# Side-chain changes in a minibinder against NAD-glutamate dehydrogenase

Target (NAD-glutamate dehydrogenase, possibly a single domain): MTDDAPVTEQPDTRPLDELLDDIYHGQERISQADIYRRAVAAELPAELLTRIAALPQGEYAVDEAADLLGGTVA

Starting 80-residue minibinder: SIAAIIIAILRTIIAKLLKPRDKIALKIYKARKELREAIREGRGGREIRELEELIIFLARIVRRYDIPISFLRSIIRYLQ

Here is the predicted structure of the unmutated complex.
Amino acid sequence: MTDDAPVTEQPDTRPLDELLDDIYHGQERISQADIYRRAVAAELPAELLTRIAALPQGEYAVDEAADLLGGTVA
Amino acid sequence: SIAAIIIAILRTIIAKLLKPRDKIALKIYKARKELREAIREGRGGREIRELEELIIFLARIVRRYDIPISFLRSIIRYLQ
Repeated sequence: MTDDAPVTEQPDTRPLDELLDDIYHGQERISQADIYRRAVAAELPAELLTRIAALPQGEYAVDEAADLLGGTVA
Repeated sequence: SIAAIIIAILRTIIAKLLKPRDKIALKIYKARKELREAIREGRGGREIRELEELIIFLARIVRRYDIPISFLRSIIRYLQ
């Protein structure tokens, strides 16, 4: 099934939003490894797990994680 | 070593820049979620435009932190 025509702002981000809301409770930075571990435990779709696994090692703020994993337009 | 001392100083400066940067980034994240909800609910165009303008304004501020942070990180990478 294909997404609607303007694809860059149309992906369903609710599973990602729920994950990020669960691990980010404020301004903390969370490592790529911890994001991945929590995403596996939350049984997120394989596409998101692949995107998280492709992130460079390091710590990410919530806005950075949302941009890199969800493709949000600024 | 001298390199290790310089790296420690640069990491301290980066940490000081990250703190205010991450406060604003949280506001951006919340505003983007609100914008998506407003669009989905068909709320008025004025509200959507105001949220878009807020996000753009806040993102510009975050960029003013992210540019020097990225530069300092590149120096650290060179020294390692």

The target site is largely acidic. Its helices present Asp17, Asp21, Asp63, Glu64 and Asp67 alongside the nonpolar Leu20, Val62 and Ala66, while a loop contributes His25, Gly26, Gln27 and Arg29. The binder meets this surface mainly through its first helix, which holds every position changed below.

Nothing here was measured; all structures and effects on binding are a model's predictions. Each mutant is compared with the parent sequence, meaning the best design up to that point.

## The target loop and the neighbouring acidic pair

Leu26Tyr makes the design more likely to bind, by the model. The leucine rests against target Gly26, whereas the tyrosine also reaches target Tyr24, His25 and Val62, suggesting that a broad ring covers this surface better. Binder Tyr29 also gains a hydrogen bond to the backbone of target Asp17. The change is carried forward.

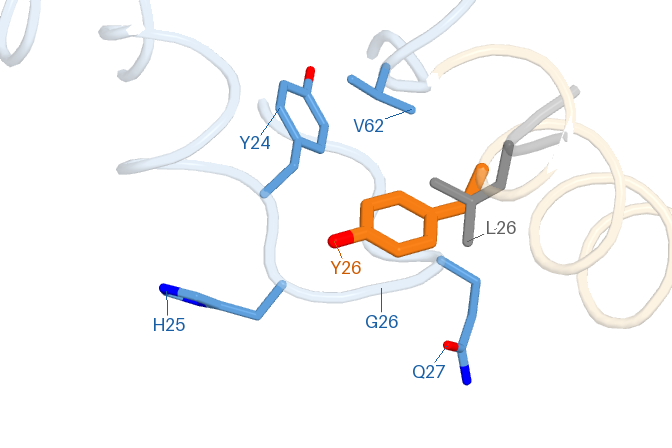
Leu26Tyr beside target Tyr24, His25, Gly26 and Val62, with the old side chain gray, the new one orange and target residues blue. Throughout, dashed lines are the polar contacts of just the one model drawn; the text counts only contacts that most of the models share.

With Arg21Asn, predicted binding becomes far less likely. The arginine forms salt bridges to target Asp63 and Glu64, despite lying near the like-charged target Arg29. A short, neutral amide cannot replace those bridges, which may be why the model fails to place the mutant reliably.

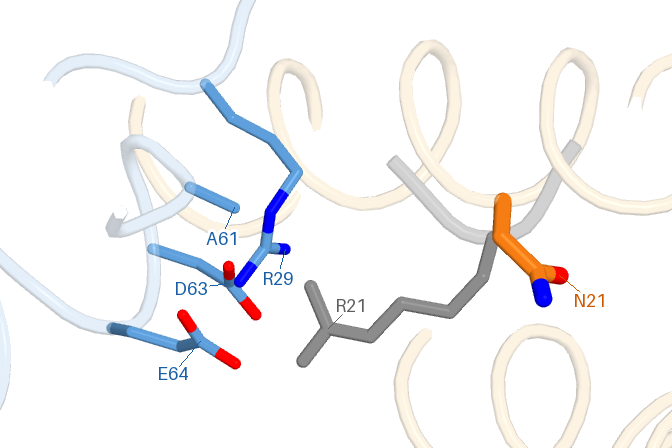
Arg21Asn near target Arg29, Asp63 and Glu64.

The model rates Asp22Asn much less likely to bind. The aspartate lies against target Gln27 and forms a salt bridge with target Arg29; the mutant has no dependable bound arrangement. Because asparagine is nearly the same size, the lost charge is the probable cause.

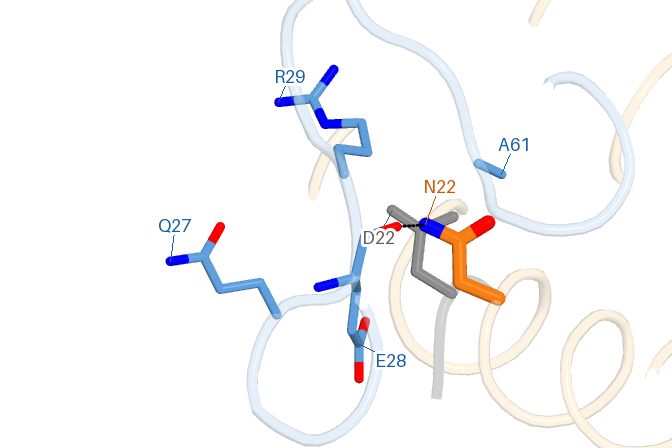
Asp22Asn beside target Gln27 and Arg29.

Arg21Tyr sharply lowers the modelled chance of binding, and the binder's placement becomes uncertain. Aromatic bulk appears to be no substitute for a positive charge facing target Asp63 and Glu64.

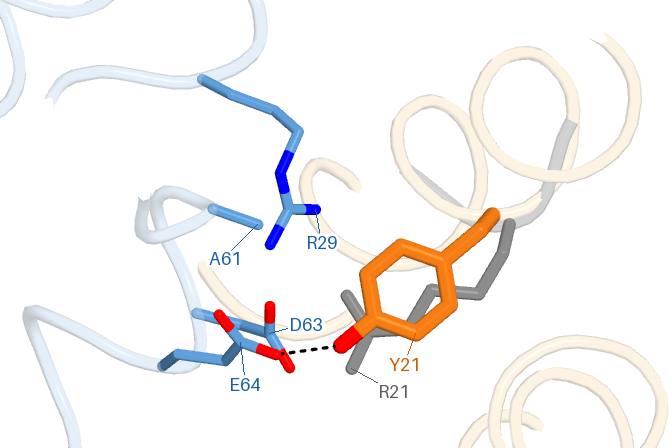
Arg21Tyr with target Arg29, Asp63 and Glu64.

The Leu18Trp mutant is far less likely to bind, by the model. The leucine leans on target Arg29, but no trustworthy complex emerges with tryptophan. Its large, rigid ring may fit poorly here, although there are no contacts to confirm this.

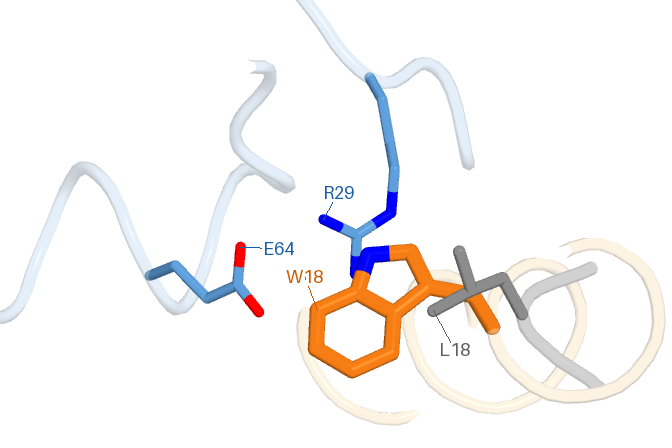
Leu18Trp laid onto the parent's pose, near target Arg29 and Glu64.

At the same position, Leu18Glu raises the predicted likelihood of binding. Glutamate preserves the contact with target Arg29 and adds a salt bridge to it, so it probably suits this charged neighbour better than a hydrocarbon does. The change joins Leu26Tyr in the parent sequence.

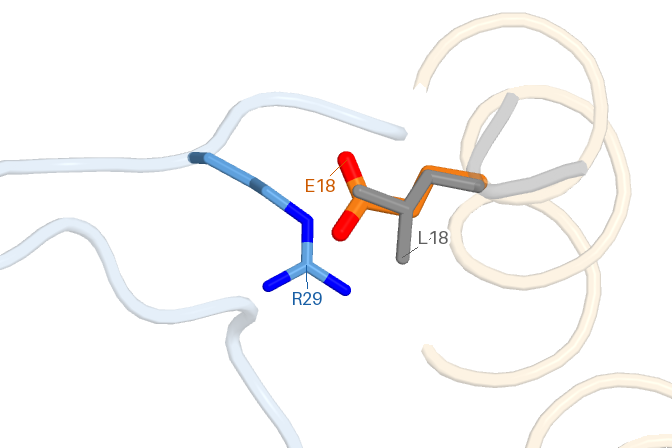
Leu18Glu beside target Arg29.

Tyr26Asn leaves the design much less likely to bind in the model. The tyrosine spans target Tyr24, His25, Gly26 and Val62, and the mutant cannot be positioned with confidence. A small polar group presumably offers too little of the nonpolar surface that tyrosine, and to a lesser degree leucine, supplies.

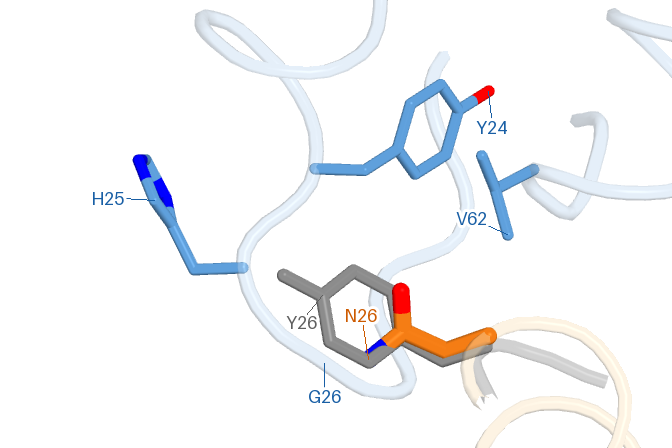
Tyr26Asn overlaid on the parent's pose, with target Tyr24, His25, Gly26 and Val62.

## Across the target's helices

By the model, Arg36Trp is less likely to bind than the parent sequence. The arginine makes a salt bridge with target Asp17 and touches target Val73, while the tryptophan holds no consistent contact with the target. The lost charge pair is the simplest explanation.

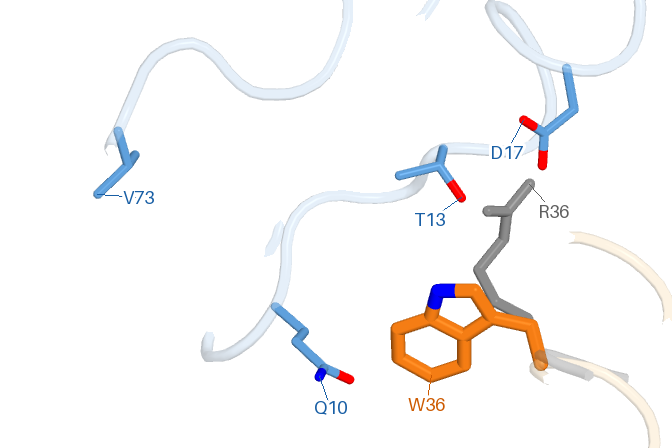
Arg36Trp near target Thr13, Asp17 and Val73.

For Arg21Ile, the computed chance of binding falls steeply, and no reliable complex results. A branched hydrocarbon cannot form the salt bridges to target Asp63 and Glu64, and probably leaves their charges uncompensated.

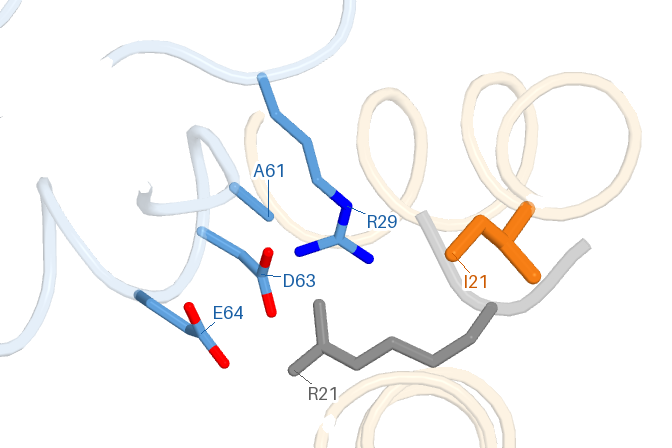
Arg21Ile facing target Arg29, Asp63 and Glu64.

Ala25Gly is predicted to make binding more likely. The alanine presses on target Asp63, whereas glycine only grazes target Val62 and Asp63. Binder Arg21 now lies against target Glu64 and binder Tyr29 against target Asp63, although binder Tyr26 loses target Tyr24 and binder Asp66 approaches the like-charged target Glu64. Glycine usually destabilizes a helix, but removing the methyl group may let its neighbours settle closer. The change enters the parent sequence.

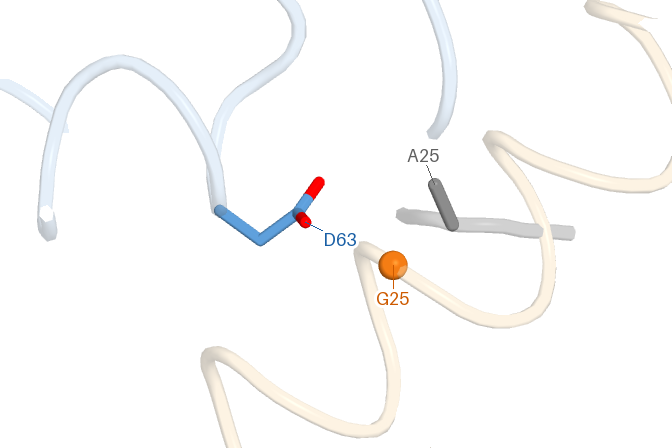
Ala25Gly opposite target Asp63.

Arg32Asn gives a mutant that the model finds far less likely to bind. The arginine pairs with target Asp67, and without it the bound position is uncertain. Asparagine seems to lack both the reach and the charge for this salt bridge.

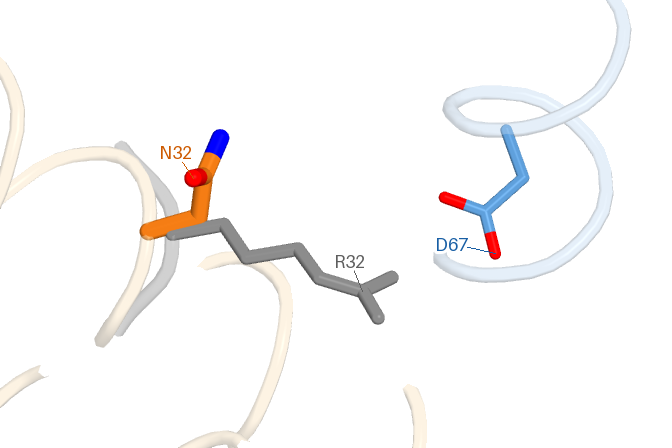
Arg32Asn superimposed on the parent's pose, beside target Asp67.

After Tyr29Lys, binding is much less likely in the prediction. The tyrosine sits against target Leu20, Val62, Asp63 and Ala66, and hydrogen-bonds to target Asp21 and the backbone of target Asp17. The mutant yields no credible complex, suggesting that a positive charge cannot stand in for the ring and hydroxyl, even among acidic residues.

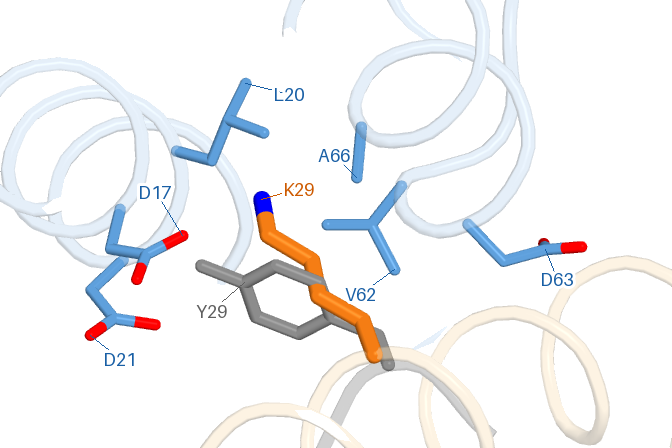
Tyr29Lys laid onto the parent's pose, among target Asp17, Leu20, Asp21, Val62, Asp63 and Ala66.

Arg36Ser greatly reduces the modelled likelihood of binding. Serine cannot keep the salt bridge to target Asp17, and the binder is no longer placed reliably. Tryptophan also loses that bridge, and the contacts do not explain why serine costs more.

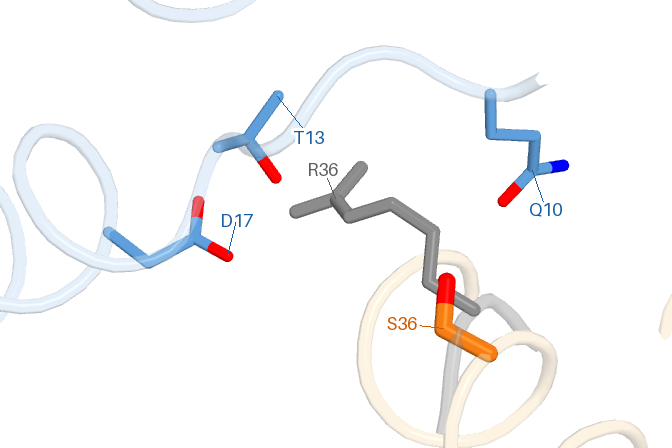
Arg36Ser overlaid on the parent's pose, near target Gln10, Thr13 and Asp17.

## Around target Val62, Asp63 and Glu64

The Arg21Lys mutant is less likely to bind, by the model. Lysine retains the salt bridge to target Glu64 but loses the one to target Asp63, and it remains near target Arg29. Binder Asp22 also ends up close to both of these acids. Charge alone thus seems insufficient; arginine's broad guanidinium group is probably better at spanning the pair.

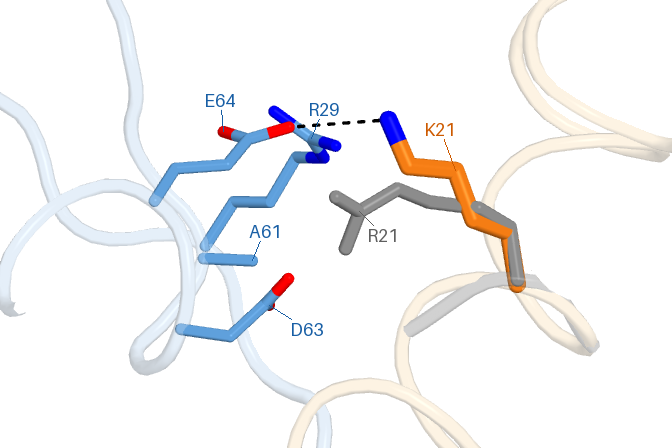
Arg21Lys with target Arg29, Asp63 and Glu64.

Tyr29Arg makes predicted binding far less likely, with no well-defined complex. Like lysine, arginine is flexible and charged, and it presumably cannot reproduce the ring's fit against target Leu20, Val62 and Ala66.

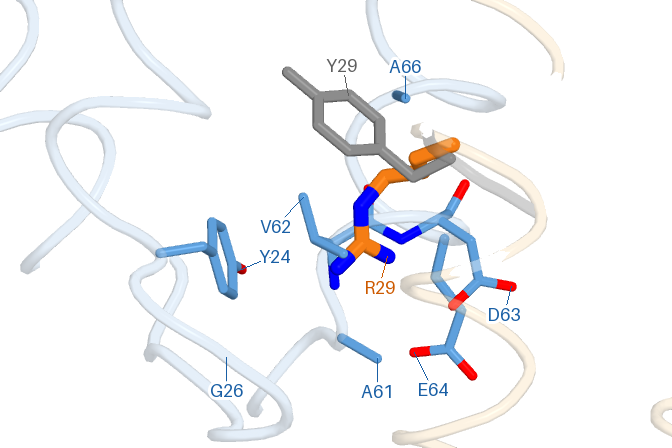
Tyr29Arg superimposed on the parent's pose, near target Val62, Asp63, Glu64 and Ala66.

Arg21Asn, now made in the parent sequence that includes Glu18 and Gly25, is again much less likely to bind according to the model. The bridges to target Asp63 and Glu64 vanish, and the asparagine finds no lasting partner. The binder shifts, bringing its Arg63 into a salt bridge with target Asp63 and against target Glu64, while its Arg73 is no longer near target Arg29. These adjustments apparently do not make up for the loss.

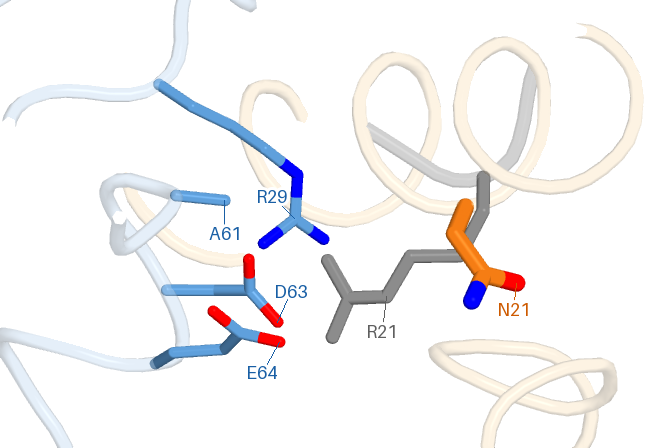
Arg21Asn in the later parent sequence, near target Arg29, Asp63 and Glu64.

With Arg21His, the computed likelihood of binding drops far below that of the parent sequence. The salt bridges give way to faint contact with target Arg29 and Glu64, although binder Asp66 is relieved of its closeness to target Glu64. Histidine, shorter and mostly uncharged at neutral pH, seems unable to engage the acidic pair.

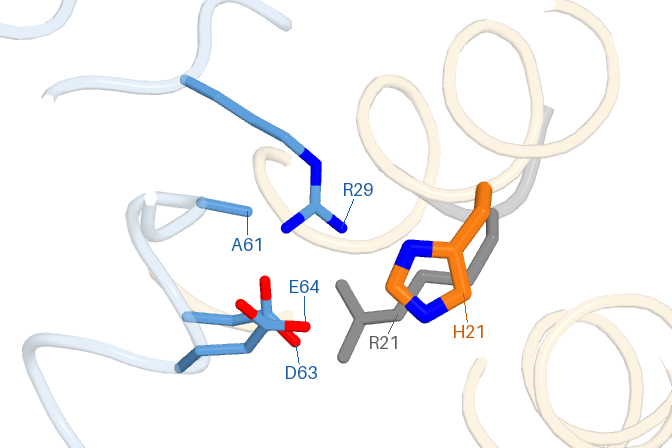
Arg21His beside target Arg29, Asp63 and Glu64.

## The interface as a whole

The best design of the series carries Leu18Glu, Ala25Gly and Leu26Tyr. By the model, it is far more likely to bind than the starting design, and its interface is predicted with confidence.

Final sequence: SIAAIIIAILRTIIAKLEKPRDKIGYKIYKARKELREAIREGRGGREIRELEELIIFLARIVRRYDIPISFLRSIIRYLQ

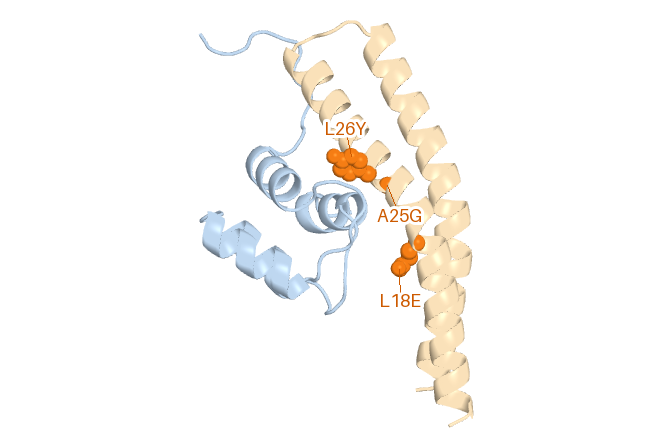
The final complex, with the target pale blue, the binder pale orange and the side chains that differ from the start as orange spheres.

The predictions favor a helix whose charges complement the target's locally. Binder Arg21 pairs with target Asp63 and Glu64, binder Arg32 with target Asp67, and binder Arg36 with target Asp17. Binder Lys30 and Lys33 both bridge to target Asp21, though neither is varied here. Opposite target Arg29 the preference reverses, toward the acidic Glu18 and Asp22 of the binder.

Between these charge pairs, the model prefers tyrosine at binder position 26, against target Gly26 and Val62, and at binder position 29, where it combines nonpolar contact with hydrogen bonds. Glycine is favored over alanine at binder position 25, opposite target Asp63. On the binder, the predictions argue against neutral replacements at 21, 22, 32 or 36, even lysine at 21, tryptophan at 18, a small polar residue at 26, and a basic residue at 29.